# Editing a minibinder against a bacterial S4 domain protein

An arginine on a surface loop is the most distinctive residue of this site: in the starting model, the binder surrounds it with aromatic rings and a glutamate. It belongs to a bacterial RNA-binding S4 domain-containing protein, the target of a 79-residue minibinder. Nothing here was measured; every structure and outcome is a prediction.

Target sequence: MDVEIRDDMIRLGQVLKLAGVVEDGAQAREAIEAGEVTVNDEVETRRGRQLHPGDTVRLGGEVLTIVRS

Starting binder: QPPPLPPDSEEFNILYDFADDFYDANKPFLPEGLSRGEVESMLFGYINSYSGEERERIARLFNEYRDEAVDLFFEILRQ

Co-folded model of the target and the binder:
């Protein structure tokens, strides 16, 4: 699934919300802090991690690719 | 003057979560064309939704980093 962003950067917690794979920021940070999320195939536990176009995020079988609109 | 918030610091994460919690709680009721002053006032009022030590920590960080908290809110709003 491609996640289109308007800027050159988006933070990890916001990507999960924007893609609809979590309902809100609280769910995003719970999943991230639990180690359930990877960025570019590495576990990321910081919900403020900066992502850029081309980065890949995974949660629960969902694969998200960040793209610039 | 406090030093700039380091990215990914605990203080940054607390303020980021604070702005994000406010956005999630209020997004269906947010008017268009919010000013920085209006956002600052709304965030300040939202501090009271927390209690105890958590509230005190948020209040202190908000008073120290008001502009940064407002910036984070507008970043969240844009996404």
């Amino acid at each position: 699934m491609d996640v289109e962003i308007r800027d050159d950067m988006i933070r990890l917690g916001q990507v999960l919300k924007l893609a609809g794979v979590v309902e809100d920021g609280a769910q995003a940070r719970e999943a991230i802090e639990a180690g359930e999320v990877t960025v570019n195939d590495e576990v990321e536990t910081r919900r403020g991690r900066q992502l850029h176009p081309g980065d890949t995020v995974r949660l629960g079988g969902e694969v998200l690719t960040i793209v610039r609109s | 003057q406090p030093p700039p918030l380091p990215p990914d610091s605990e203080e940054f994460n607390i303020l980021y979560d604070f702005a994000d919690d406010f956005y999630d709680a209020n997004k269906p009721f947010l008017p268009e064309g919010l000013s920085r002053g209006e956002v600052e006032s709304m965030l300040f009022g939202y501090i009271n939704s927390y209690s105890g030590e958590e509230r005190e920590r948020i209040a202190r960080l908000f008073n120290e980093y008001r502009d940064e908290a407002v910036d984070l809110f507008f970043e969240i709003l844009r996404q």

The binder meets the target mainly through helices 1 and 4. Each mutant is compared with the reference, meaning the best design so far, which at first is the starting binder.

## 1. Glu75→Asp and Ile76→Thr

On binder helix 4, Glu75 forms a salt bridge with target Arg11, and Ile76 rests against target Gln14. With these edits, the binder is predicted to bind far worse. No reliable pose emerges. A shorter acid may not reach Arg11, and threonine offers less nonpolar surface, but their effects cannot be separated.

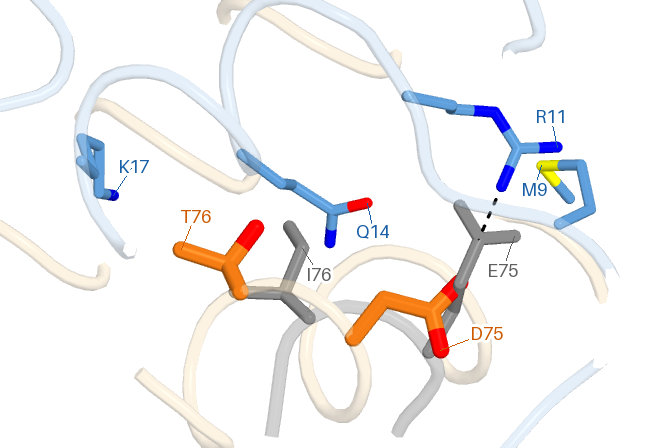
Glu75→Asp and Ile76→Thr, with old side chains in gray, new ones in orange, and target Met9, Arg11, Gln14 and Lys17 in blue. These views use one predicted model apiece and draw its polar contacts as dashes; the text counts only contacts that most of the models share.

## 2. Asp8→Ser and Asp21→Trp

Asp8, in the binder's opening loop, pairs with target Arg46, while Asp21 on helix 1 pairs with target Arg29. This variant is one to drop, with much weaker predicted binding. The model cannot place it with confidence. Neither replacement is charged, so lost attraction to the arginines is a reasonable guess.

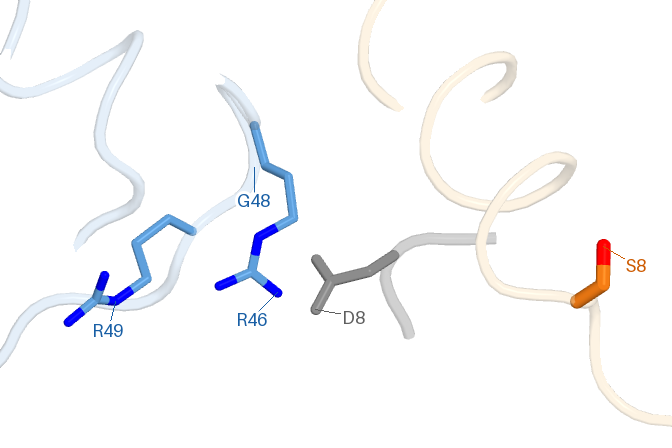
Asp8→Ser, laid onto the reference pose, near target Arg46, Gly48 and Arg49.

## 3. Asp8→Tyr and Gln79→Met

Binder Asp8 bridges to target Arg46, and the terminal Gln79 lies against target Ile10. Predicted binding goes down. The pose is uncertain, so any new packing is unknown, though giving up the loop's negative charge may contribute.

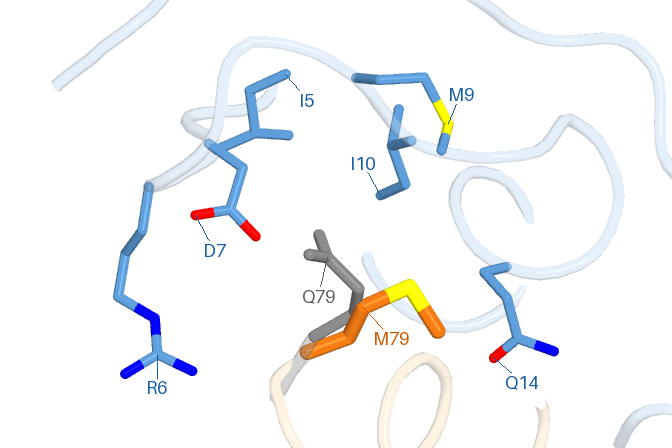
Gln79→Met beside target Asp7, Met9, Ile10 and Gln14.

## 4. Asp20→Asn and Arg78→Trp

Asp20 on helix 1 hydrogen-bonds to target Gln14 and pairs with target Lys17; Arg78 on helix 4 pairs with target Asp7. After these edits, the complex is expected to form less readily. There is no dependable pose to inspect. Asparagine can still hydrogen-bond, but neither new residue can form a salt bridge, which may explain the loss.

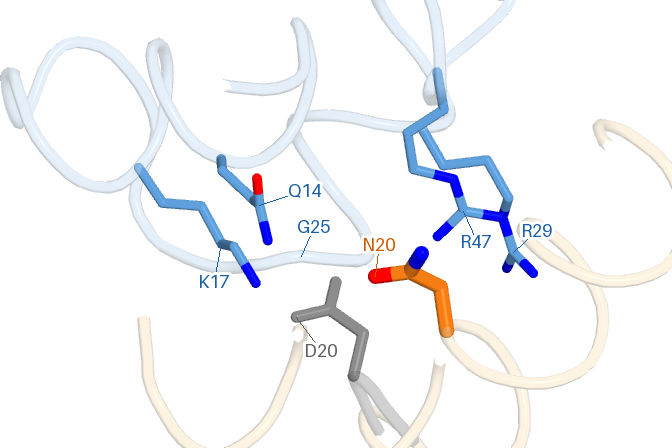
Asp20→Asn among target Gln14, Lys17, Arg29 and Arg47.

## 5. Asp21→Trp and Glu75→Leu

Binder Asp21 and Glu75 pair with target Arg29 and Arg11, respectively. From what the model says, the edits likely diminish binding a great deal. The binder finds no convincing placement, perhaps because hydrophobic side chains leave those arginine charges unbalanced.

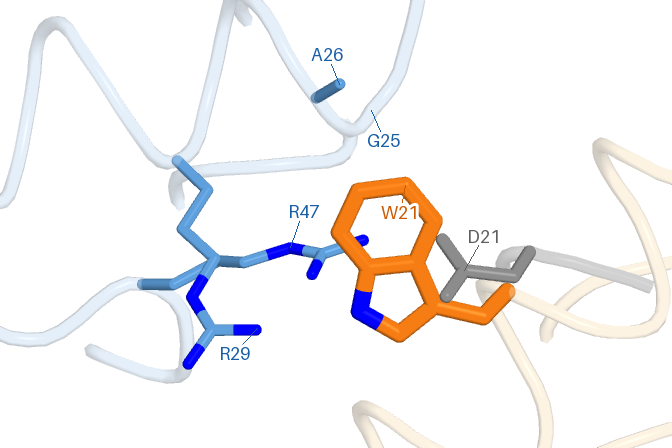
Asp21→Trp near target Gly25, Ala26, Arg29 and Arg47.

## 6. Asp21→Tyr and Asp24→Asn

Binder Asp21 pairs with target Arg29. One turn along helix 1, binder Asp24 bridges to target Lys17 and hydrogen-bonds to the backbone of target Gly25, but also sits against the target's own Asp24. The modelled hold on the target loosens sharply, and the pose is unresolved. Any relief from repulsion between the aspartates seems outweighed by lost salt bridges or the tyrosine's bulk.

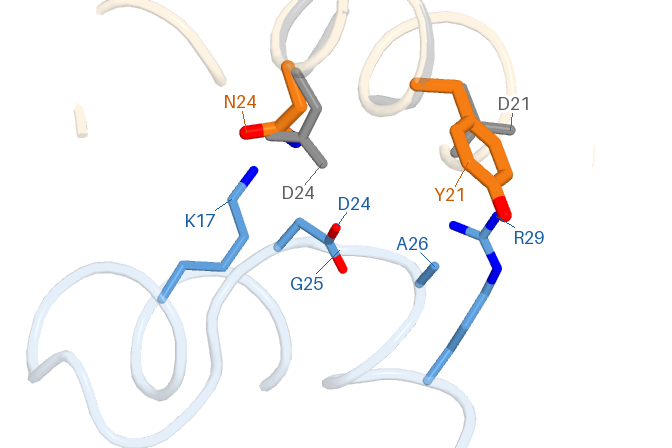
Asp24→Asn and Asp21→Tyr, laid onto the reference pose, with target Lys17, Asp24, Gly25 and Arg29.

## 7. Tyr16→Trp and Asp24→Ile

Tyr16 on helix 1 lies against target Arg11 and Gln14, hydrogen-bonding to the latter, while binder Asp24 engages target Lys17 and Gly25. With both edits in place, computed binding is far worse. No clear pose results. The larger ring may fit poorly, and isoleucine's side chain cannot make the aspartate's polar contacts.

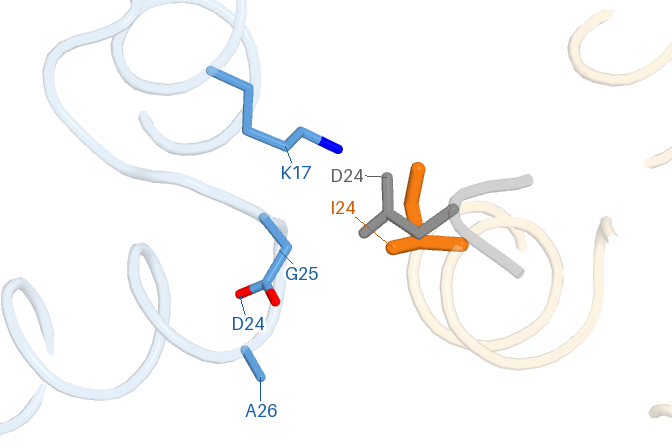
Asp24→Ile facing target Lys17, Asp24, Gly25 and Ala26.

## 8. Tyr16→Gly and Ile76→Val

Binder Tyr16 and Ile76 both touch target Gln14, and the tyrosine also covers target Arg11. The variant is discarded, as it is predicted to bind much more weakly. Its placement is unreliable. Glycine removes the ring and tends to destabilize helices, making it the likelier culprit, although the valine is not tested alone.

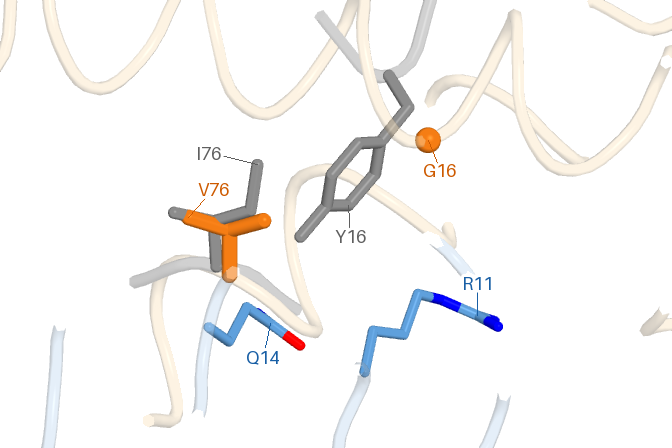
Tyr16→Gly and Ile76→Val with target Arg11 and Gln14.

## 9. Pro7→Glu and Asp24→Glu

Pro7, in the opening loop, has no lasting contact with the target; binder Asp24 engages target Lys17 and Gly25, close to target Asp24. Predicted binding goes up, and this mutant becomes the reference.

Glu7 forms a salt bridge with target Arg11 and a hydrogen bond with target Gln50. Glu24 keeps Lys17 and Gly25 without crowding the target's aspartate. The pose also shifts: binder Asn13 meets target Arg46, binder Tyr16 leaves Gln14 for target Arg47 and Gly48, and binder Asp8 loses its bridge to Arg46. The new loop anchor is an appealing explanation, but either edit could contribute.

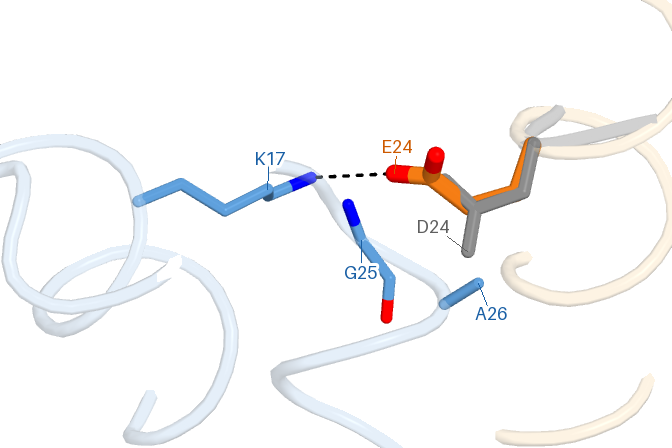
Asp24→Glu, with the old binder laid onto the new pose, near target Lys17, Gly25 and Ala26.

## 10. Asp8→Tyr and Glu75→Asp

Binder Asp8 now only grazes target Arg46, while Glu75 still lies against and pairs with target Arg11. The edited complex is expected to form less readily. Tyr8 settles against target Arg49 and Gln50 and hydrogen-bonds to Gln50, but Asp75 makes no stable contact. The shorter acid apparently falls short of Arg11, and the tyrosine's new contacts do not seem to compensate.

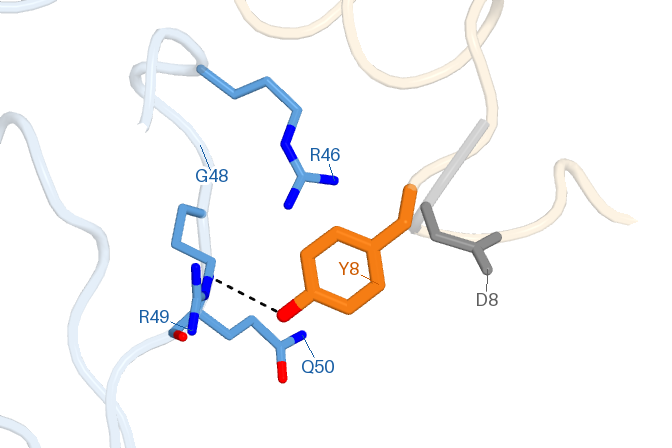
Asp8→Tyr beside target Arg46, Gly48, Arg49 and Gln50.

## 11. Asn13→Asp and Asn63→Leu

Asn13 on helix 1 rests against target Arg46, and Asn63 on helix 3 has no regular target partner. According to the model, this pair likely weakens binding severely. No trustworthy pose emerges, and the contacts do not explain the result, since an acid beside an arginine looks reasonable. Leu63 might disturb the binder itself, but that is speculation.

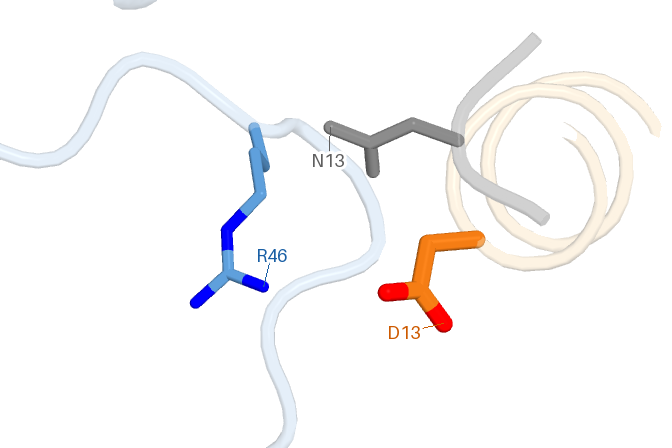
Asn13→Asp, laid onto the reference pose, next to target Arg46.

## 12. Asn13→Asp and Glu24→Asp

Binder Asn13 touches target Arg46, and Glu24 contacts target Lys17 and Gly25. The predicted hold tightens, so this becomes the reference, carrying Glu7, Asp13 and the original Asp24.

Asp13 adds a salt bridge to its packing against Arg46, while Asp24 keeps Lys17 but lets go of Gly25. Binder Glu7 gains a backbone hydrogen bond with Arg46, and binder Tyr16 and Asp20 hydrogen-bond to target Gln14. The new charge pair plausibly helps, although it is not isolated. The result also points toward Leu63 as the problem in mutant 11.

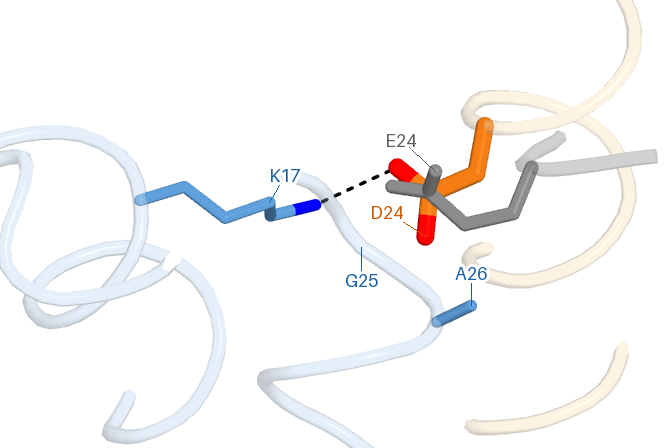
Glu24→Asp near target Lys17, Gly25 and Ala26.

## 13. Asp24→Gln and Glu75→Asn

Binder Asp24 pairs with target Lys17, and Glu75 with target Arg11. With amides in their place, the binder is predicted to bind far worse. Gln24 only brushes Lys17, and Asn75 has no steady partner. The pose shifts, pulling binder Glu7 off target Gln50 and binder Tyr16 off target Arg47 and Gly48. New bridges, from binder Asp21 to Lys17 and binder Glu54 to target Arg29, apparently cannot replace the lost ones.

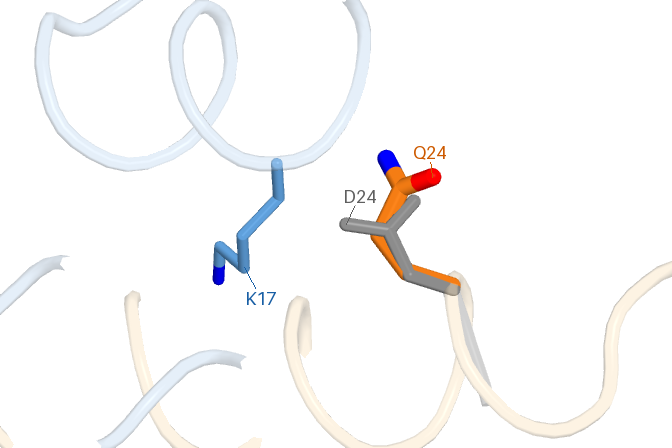
Asp24→Gln, with the old binder laid onto the new pose, beside target Lys17.

## 14. Asp13→Asn and Asn48→Glu

Binder Asp13 pairs with target Arg46, while Asn48 on helix 2 makes no persistent target contact. This variant is rejected, with much poorer computed binding. Asn13 lies against target Arg47 instead, and Glu48 finds no partner. Binder Glu7 loses its backbone bond with Arg46 and binder Asp20 its bridge to Arg47, though binder Asp17 gains one to target Arg29. Losing the charge at position 13 is the simplest reading.

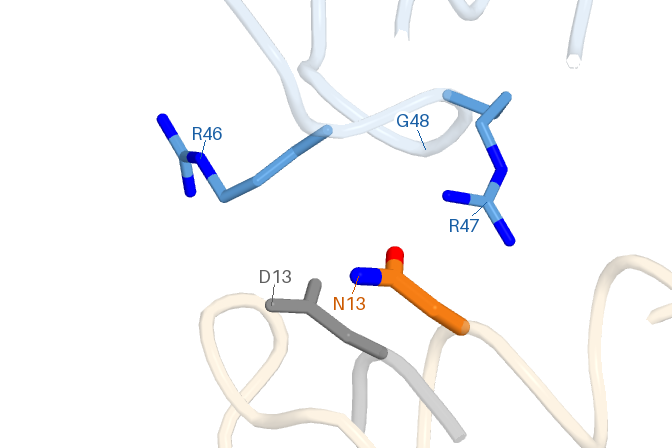
Asp13→Asn with target Arg46, Arg47 and Gly48.

## 15. Asp13→Gln and Asp20→Ala

Binder Asp13 bridges to target Arg46; Asp20 bridges to target Lys17 and Arg47 and hydrogen-bonds to target Gln14. Predicted binding falls steeply. Gln13 still touches Arg46 and hydrogen-bonds to the backbone of target Thr45, while Ala20 hardly reaches Arg47. Neutral contacts appear to be a poor substitute for these charge pairs.

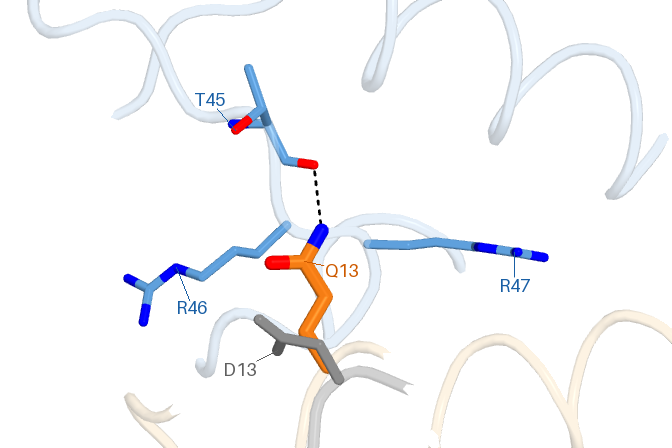
Asp13→Gln near target Thr45, Arg46 and Arg47.

## 16. Phe12→Tyr and Ile76→Leu

Phe12 on helix 1 lies against target Arg11, and binder Ile76 now only skims target Gln14. With these edits, the complex is expected to form far less readily. Tyr12 hydrogen-bonds to Arg11 and Leu76 leans on Gln14, but binder Glu7 loses its bonds to target Arg11 and Arg46, and binder Tyr16 its bond to Gln14. The added hydroxyl may compete with Glu7 for Arg11, so even conservative edits can upset their neighbors.

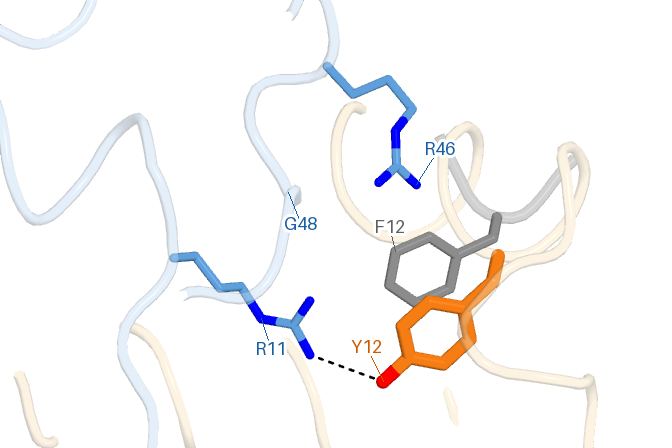
Phe12→Tyr with target Arg11, Arg46 and Gly48.

## 17. Pro6→Asp and Asp13→Asn

Pro6 in the opening loop has no settled target contact, and binder Asp13 pairs with target Arg46. The model suggests that the edits greatly diminish binding. Asp6 picks up no partner, Asn13 just grazes target Arg47, and binder Glu7 loses its backbone bond with Arg46. As in mutant 14, an acid moves elsewhere with net charge unchanged, which suggests that its placement matters.

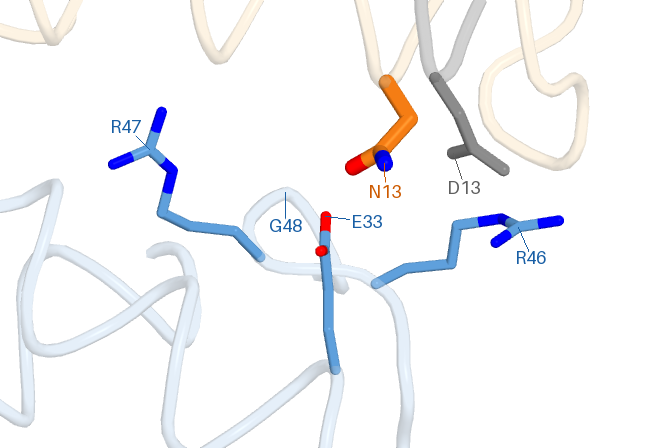
Asp13→Asn among target Glu33, Arg46, Arg47 and Gly48.

## 18. Asp13→Val and Asp24→His

Binder Asp13 and Asp24 tie helix 1 to target Arg46 and Lys17, respectively. The computed hold loosens drastically, leaving no well-defined pose. Removing both acids probably costs those anchors, and valine is also a modest helix former.

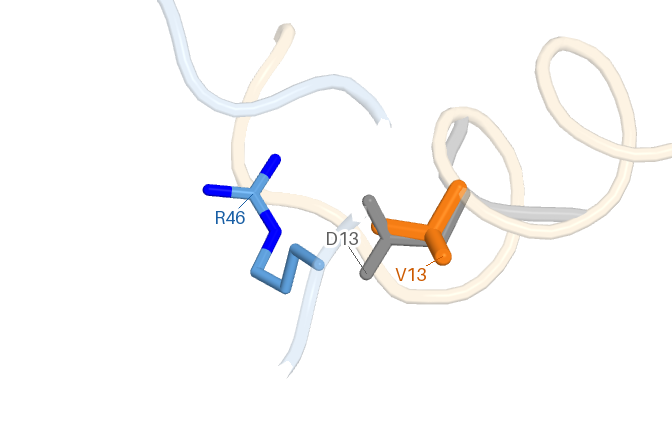
Asp13→Val, laid onto the reference pose, beside target Arg46.

## 19. Asp8→Glu and Asp17→Tyr

Binder Asp8 makes only glancing contact with target Arg46. Asp17 on helix 1 pairs with target Arg47, though it sits near the like-charged target Glu33. With these edits in place, predicted binding is far worse, and the binder cannot be placed reliably. Since position 8 keeps its charge, trading the Arg47 bridge for a bulky ring is the more probable cause.

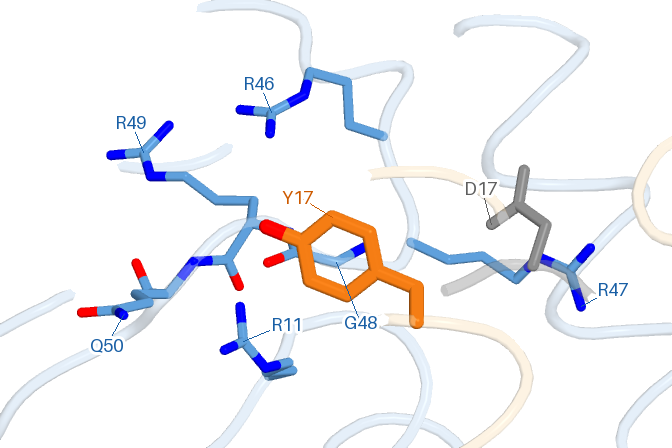
Asp17→Tyr, laid onto the reference pose, with target Arg11, Arg46, Arg47 and Gln50.

## What this target wants from a binder

The best design overall is mutant 12, predicted to bind far better than the start, with a confidently modelled interface. Its only net edits are Pro7→Glu and Asn13→Asp.

Final binder: QPPPLPEDSEEFDILYDFADDFYDANKPFLPEGLSRGEVESMLFGYINSYSGEERERIARLFNEYRDEAVDLFFEILRQ

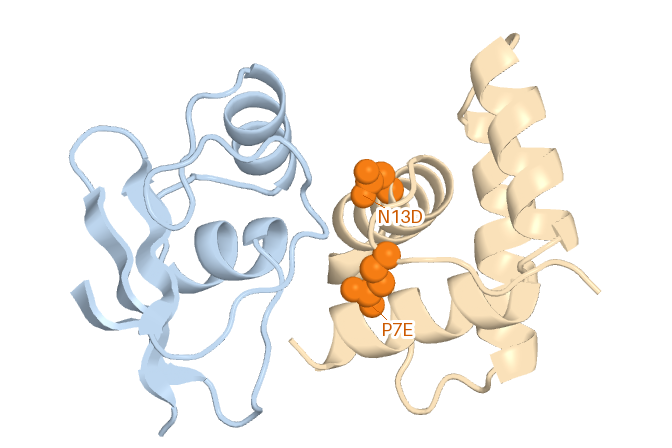
The final complex, with the target in pale blue, the binder in pale orange, and the changed side chains, Glu7 and Asp13, as orange spheres.

The predictions favor acids placed to meet particular basic residues. Along binder helix 1, Asp13 pairs with target Arg46, Asp17 with Arg47, Asp20 with Lys17 and Arg47, Asp21 with Arg29 and Arg47, and Asp24 with Lys17. Position 24 also appears to accept glutamate.

Around target Arg11, they favor the binder's Phe12 and Tyr16 for aromatic packing, and glutamates at positions 7 and 75 for charge and reach. Glu7 also links to target Arg46 and Gln50, Tyr16 hydrogen-bonds to target Gln14, and binder Gln79 rests against target Ile10 and Gln14.

They disfavor replacing the interface acids with neutral or bulky residues, shortening Glu75, altering either aromatic, or moving an acid to a position with no partner. Every mutant carries two edits, so these preferences are inferences, best supported where they recur, at binder positions 13, 21, 24 and 75.